The target is a DUF3945 domain-containing protein from Bacteroidales.

Target sequence: MEDVMTFQTQGTVLDKLKQLGINEEKLASMPDALKVPLLCGEVTPVFMANTETSNGKVIQLPMKAQFVLDDNEQVLLMTYPLRREIANELGLNQNELQRVLSGEVIRKEVDVEGERKVRFVQLDKETNSLMHRNVTSIPIGTELQTRDKVKDIELGANQKEALQEGKPVELALGDTKVTVGVDLHEPQGFKIVNGDMREWERLQQMRYDDAHEDFMGYVMTDENRWEYQKVVERQAMTNTPSESIEKKQHTGLIR

Starting binder: MRRYDGYRFSEEEIEERVNRLIDVVGPELFLYMFLFFFFGDDGERRYRRFDFDDDDELERRILELVRSFDLDDVNDFVNILLNFYFR

All structures and outcomes here are computed rather than measured, with each design scored at its predicted interface.

## Mutant 1

What happens if the starting binder takes V to A at position 25, F to Y at positions 36 and 37, and D to E at position 73?

Prediction: The mutant is superior by the score and becomes the parent sequence. On the binder's second helix, Y37 still lies against target K57 and I59, and its new hydroxyl suits the polar loop nearby, where it hydrogen bonds to target N55. The backbone of binder A25 bonds to target Q235, while binder Y36 and E73 keep their predecessors' partners. The pose also moves, and no single substitution can take the credit.

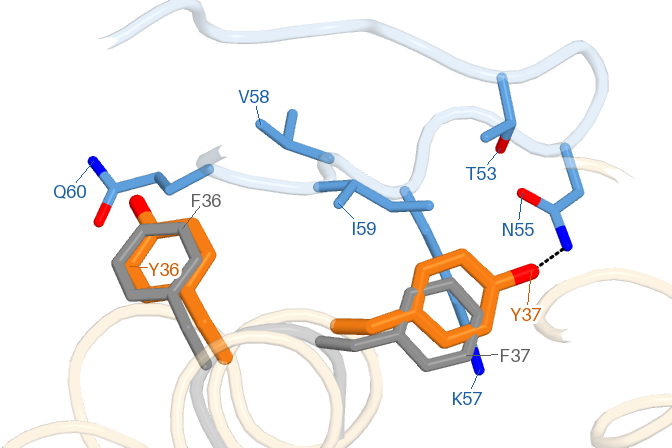
F to Y at positions 36 and 37 near target N55, K57, I59 and Q60, with old side chains gray, new ones orange and target residues blue. These views use one predicted model apiece and draw its polar contacts as dashes; some don't hold up in repeat predictions, and the text doesn't count them.

## Mutant 2

How about Y to R at position 32, D to E at 55, I to V at 80 and R to P at 87?

Prediction: This is a better predicted binder, and it becomes the parent sequence. On the fourth helix, the longer E55 reaches a salt bridge with target R84. Binder V80 retains target T53 and I59, and in the adjusted pose binder Y37 gains target T53 and V58. Together, these changes seem to outweigh losing the hydrogen bond from position 32 to target Q60 and the salt bridge from 87 to target E113.

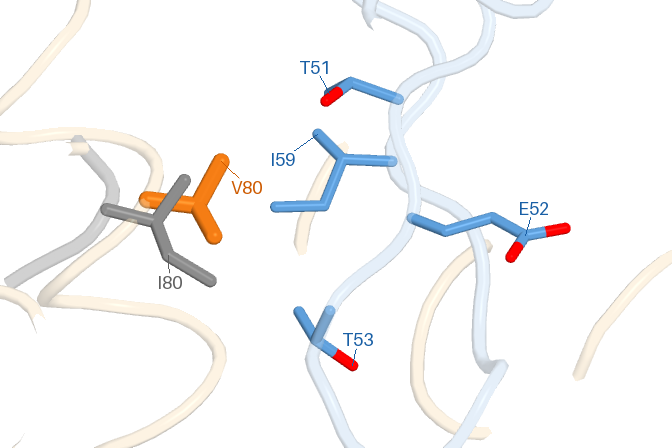
I to V at position 80, beside target T53 and I59.

## Mutant 3

What follows from E to R at position 16, Y to F at 37, E to R at 59 and P to R at 87?

Prediction: The score is about level, so the parent sequence stays. Without its hydroxyl, binder F37 loses the hydrogen bonds to target T53 and N55 but keeps most of its packing, suggesting that the ring matters more. The new arginines make little contact, though binder R59 brings a like charge near target R84.

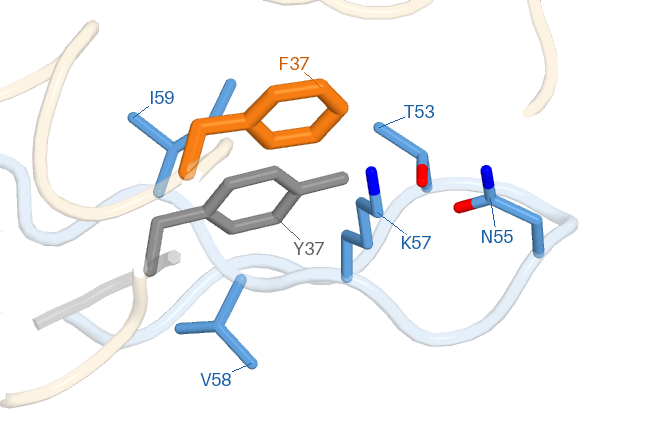
Y to F at position 37, among target T53, N55, K57 and I59.

## Mutant 4

Where do V to S at position 24, L to S at 29, E to T at 59 and L to I at 81 lead?

Prediction: They give a poorer predicted binder, which is set aside. Binder V24, on the first helix, rests against target R83 and A87; serine trades that packing for a hydrogen bond to R83. On the second helix, S29 gives up leucine's contact with target P62 and V232. Binder I81 still meets target I59, so lost nonpolar packing at 24 and 29 is a plausible cause.

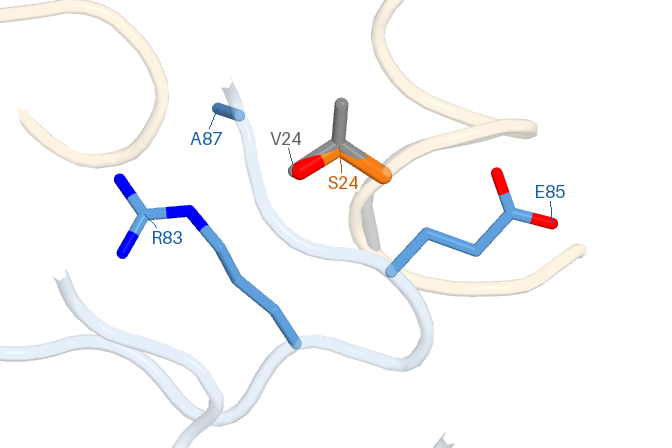
V to S at position 24 near target R83, E85 and A87, with the old binder laid onto the new pose.

## Mutant 5

What would you expect from G to A at position 26, L to Q at 29, F to M at 38 and E to N at 59?

Prediction: The mutant is comparable by the score, and the parent sequence stands. Binder Q29 lets go of target V232 but remains against P62, while the added methyl of binder A26 meets target R84. Position 29 can apparently accept a polar residue that preserves some packing, at least in this combination.

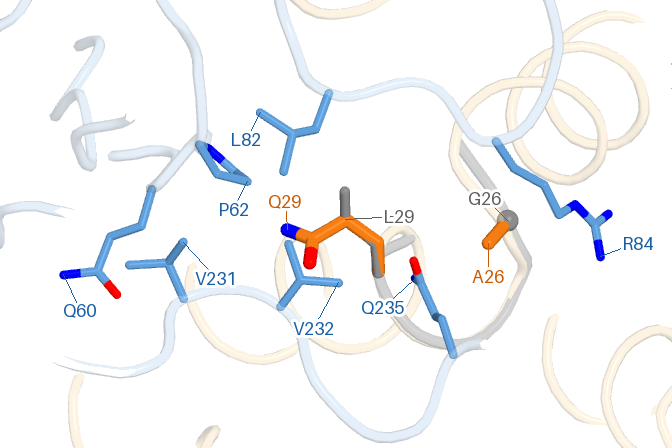
L to Q at position 29 and G to A at 26, near target P62, R84 and V232.

## Mutant 6

How does the binder respond to V to I at position 24, A to S at 25, F to Y at 38 and E to L at 55?

Prediction: Predicted binding is about the same, and nothing is carried forward. Binder I24 preserves valine's packing and its backbone bond to target R84, while positions 25 and 38 still only graze the target. Binder L55 cannot form the salt bridge to target R84, so that bridge appears dispensable here.

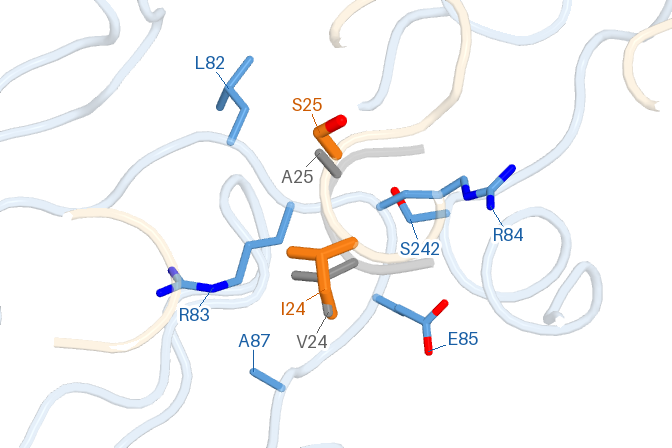
V to I at position 24 and A to S at 25, beside target R83, R84, E85 and A87.

## Mutant 7

What comes of N to Y at position 19, Y to E at 37, E to Y at 55 and Y to Q at 85?

Prediction: The mutant is far inferior by the score and is dropped. It has no reliable placement on the target, so new contacts cannot explain the result. In the parent sequence, Y37 covers target T53 and K57 through I59, while Y85, on the fifth helix, sits against target L61, P81 and R83. Removing both rings may strip away important anchors.

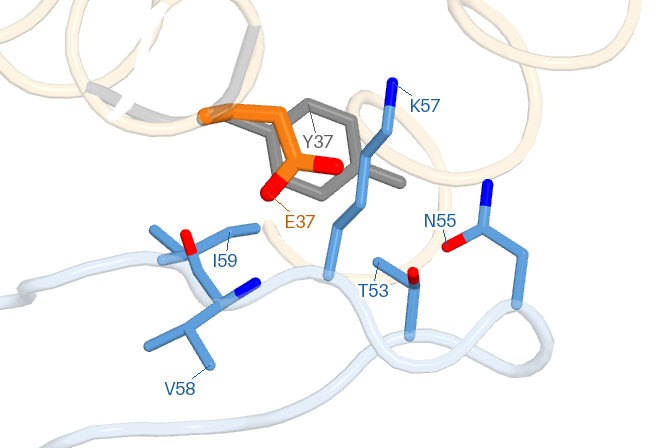
Y to E at position 37 near target T53, K57 and I59, with the mutant laid onto the earlier design's pose.

## Mutant 8

And what of R to L at position 20, D to N at 56, F to L at 84 and Y to Q at 85?

Prediction: This is a much poorer predicted binder, so the parent sequence remains. Binder F84 spans a largely nonpolar patch of target L20, T51, L61, M63 and T79, of which leucine reaches only T51. Binder Q85 keeps a backbone bond to target R83 but loses tyrosine's packing. The patch seems to need broad aromatic surfaces, and a new contact from binder L20 to target I245 does not compensate.

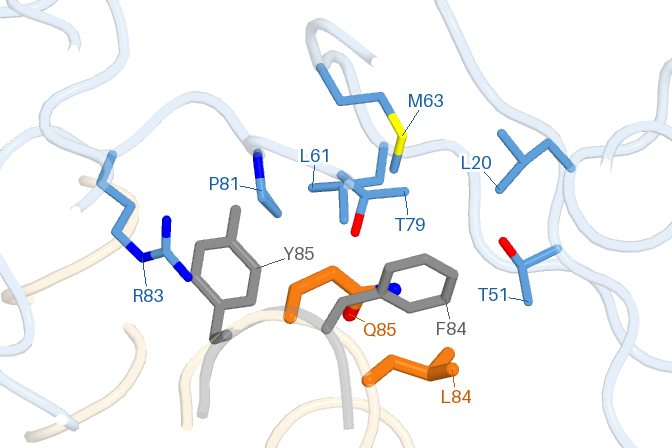
F to L at position 84 and Y to Q at 85, among target T51, L61, M63, P81 and R83.

## Mutant 9

What do I to V at position 22, M to A at 33, D to G at 56 and F to Y at 86 do?

Prediction: They leave the score roughly unchanged and are not adopted. Binder M33 lies against target I59 and L61, which alanine only brushes, so methionine's bulk looks nonessential. Binder Y86 meets target A87 as phenylalanine does, and positions 22 and 56 have little or no contact either way.

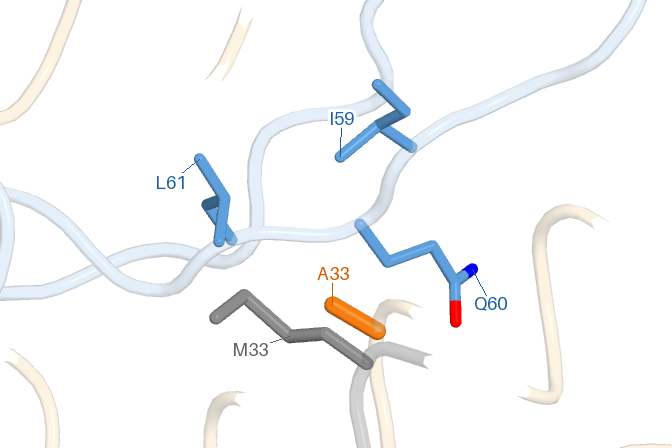
M to A at position 33, beside target I59, Q60 and L61.

## Mutant 10

How does a mutant fare with R to L at position 3, L to H at 29, M to R at 33 and Y to E at 37?

Prediction: By the score it is far inferior, and it is discarded. Binder E37 gains a salt bridge to target K57 but loses tyrosine's other partners. Binder H29 loses target V232, R33 loses target I59, and Y36 comes away from target V58 and Q60. Several polar substitutions together probably undo the second helix's packing, beyond what a charge pair can repay.

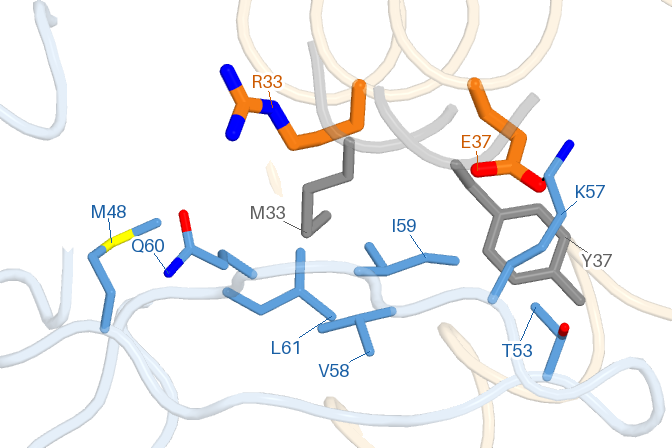
Y to E at position 37 and M to R at 33, near target K57, I59 and L61.

## Mutant 11

What is the effect of V to L at position 24, L to I at 29, L to R at 81 and Y to F at 85?

Prediction: The result is a much poorer predicted binder, and the parent sequence is kept. Binder L81 touches target I59, whereas arginine finds no stable partner. Binder F85 loses tyrosine's hydrogen bond to the target L82 backbone and moves from target L61, P81 and R83 to T79. Positions 24 and 29 stay engaged, so the charge at 81, the missing hydroxyl at 85, or both are likelier causes.

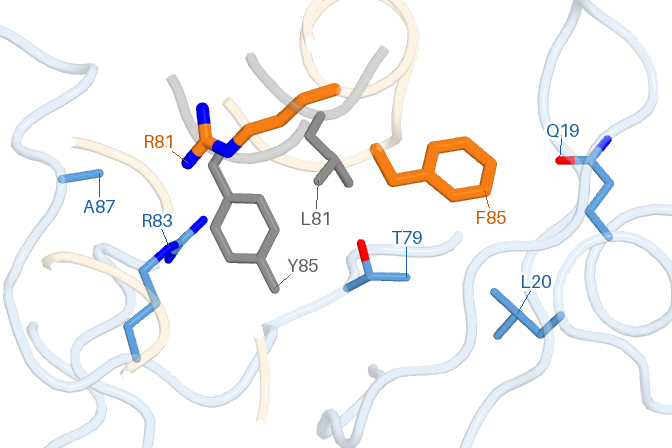
Y to F at position 85 and L to R at 81 near target L20, T79 and R83, with the old binder laid onto the new pose.

## Mutant 12

What happens with E to Y at position 28, M to K at 33, D to L at 56 and E to Q at 59?

Prediction: The mutant scores about even with the parent sequence, which stays. Binder Y28 removes a negative charge near target E233. Binder K33 keeps methionine's contact with target I59, plausibly through its long carbon chain, and bonds to the target Q60 backbone. Contacts lost by binder V24 and Y36 as the pose moves may offset these gains.

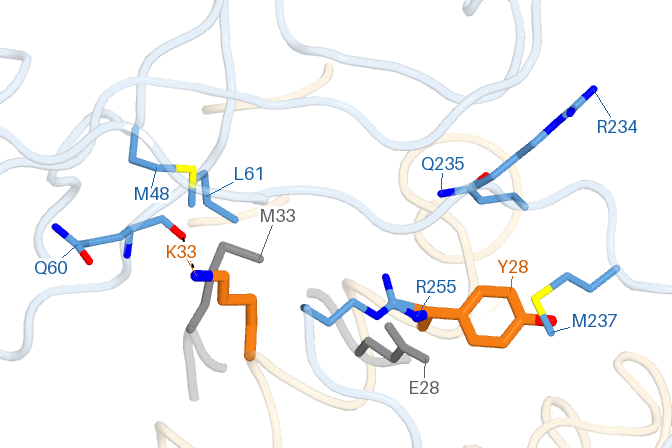
M to K at position 33 and E to Y at 28, near target Q60, L61 and R234.

## Mutant 13

Where does the design land with R to A at position 3, R to Y at 32, L to S at 81 and F to E at 84?

Prediction: It is inferior by the score and is not kept. Binder S81 no longer reaches target I59, and binder E84 leaves phenylalanine's patch to hydrogen bond with target N55. Positions 3 and 32 make no lasting contact. Polar side chains seem ill suited to this face of the fifth helix.

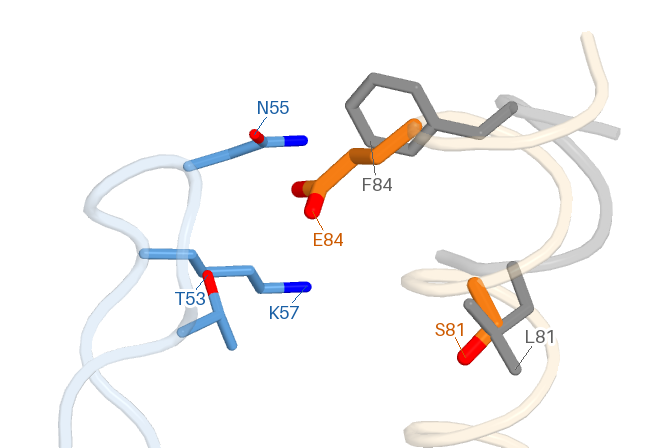
F to E at position 84 and L to S at 81 near target T53, N55 and K57, with the old binder laid onto the new pose.

## Mutant 14

What results from E to R at position 15, N to V at 19, E to Q at 28 and F to Y at 77?

Prediction: Predicted binding hardly changes, and the parent sequence holds. Binder Y77 preserves the ring's contact with target I59. Binder V19 gains target H250, and Q28 exchanges a like-charge encounter with target E233 for contact with A236. These apparent gains bring no clear benefit, and the contacts do not show why.

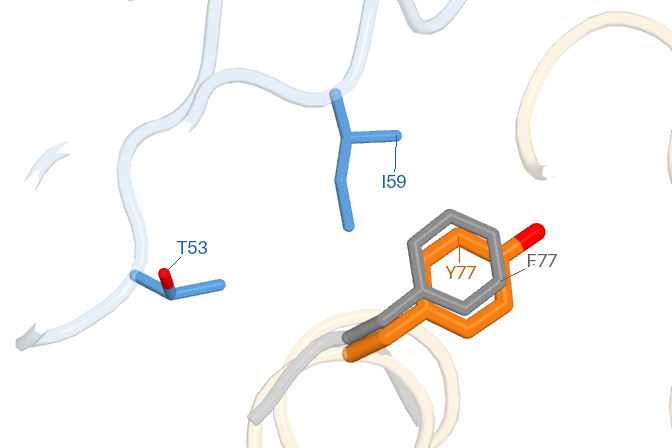
F to Y at position 77, beside target T53 and I59.

## What the target wants

The best design is mutant 2, which carries the substitutions of the first two mutants and is a far better predicted binder than the start.

Final binder: MRRYDGYRFSEEEIEERVNRLIDVAGPELFLRMFLYYFFGDDGERRYRRFDFDDEDELERRILELVRSFDLDEVNDFVNVLLNFYFP

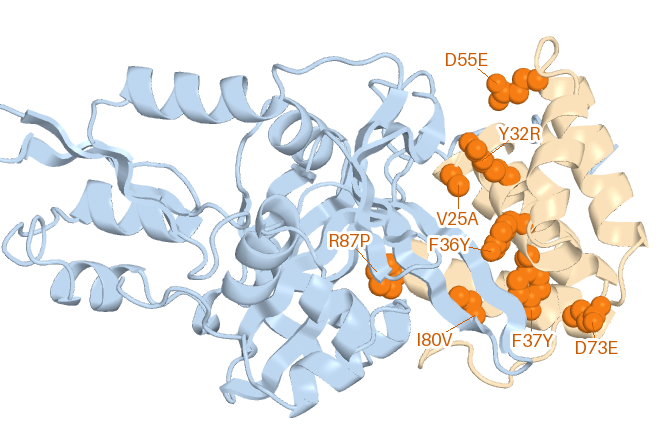
The whole final complex, with the target pale blue, the binder pale orange and side chains that differ from the start as orange spheres.

The predictions favor a nonpolar and aromatic face, built from the binder's second and fifth helices, against the target strand bearing I59 and L61. On the binder, that means phenylalanine at 84, tyrosine at 85 and an aromatic ring at 37, supported by packing from Y36, F77, V80 and L81. They also favor valine or isoleucine at 24, beside the target loop from R83 to A87, and a side chain at 29, such as leucine, that reaches target P62.

Binder position 33 is more forgiving, as are 28, 38 and the salt bridge from 55. The changes to avoid are glutamate at 37, serine at both 24 and 29, polar residues at 81, and replacement of F84 or Y85. Because every mutant combines substitutions, these preferences are inferences, but they point the same way: against this target, a new hydrogen bond or salt bridge is not predicted to make up for losing the central packing.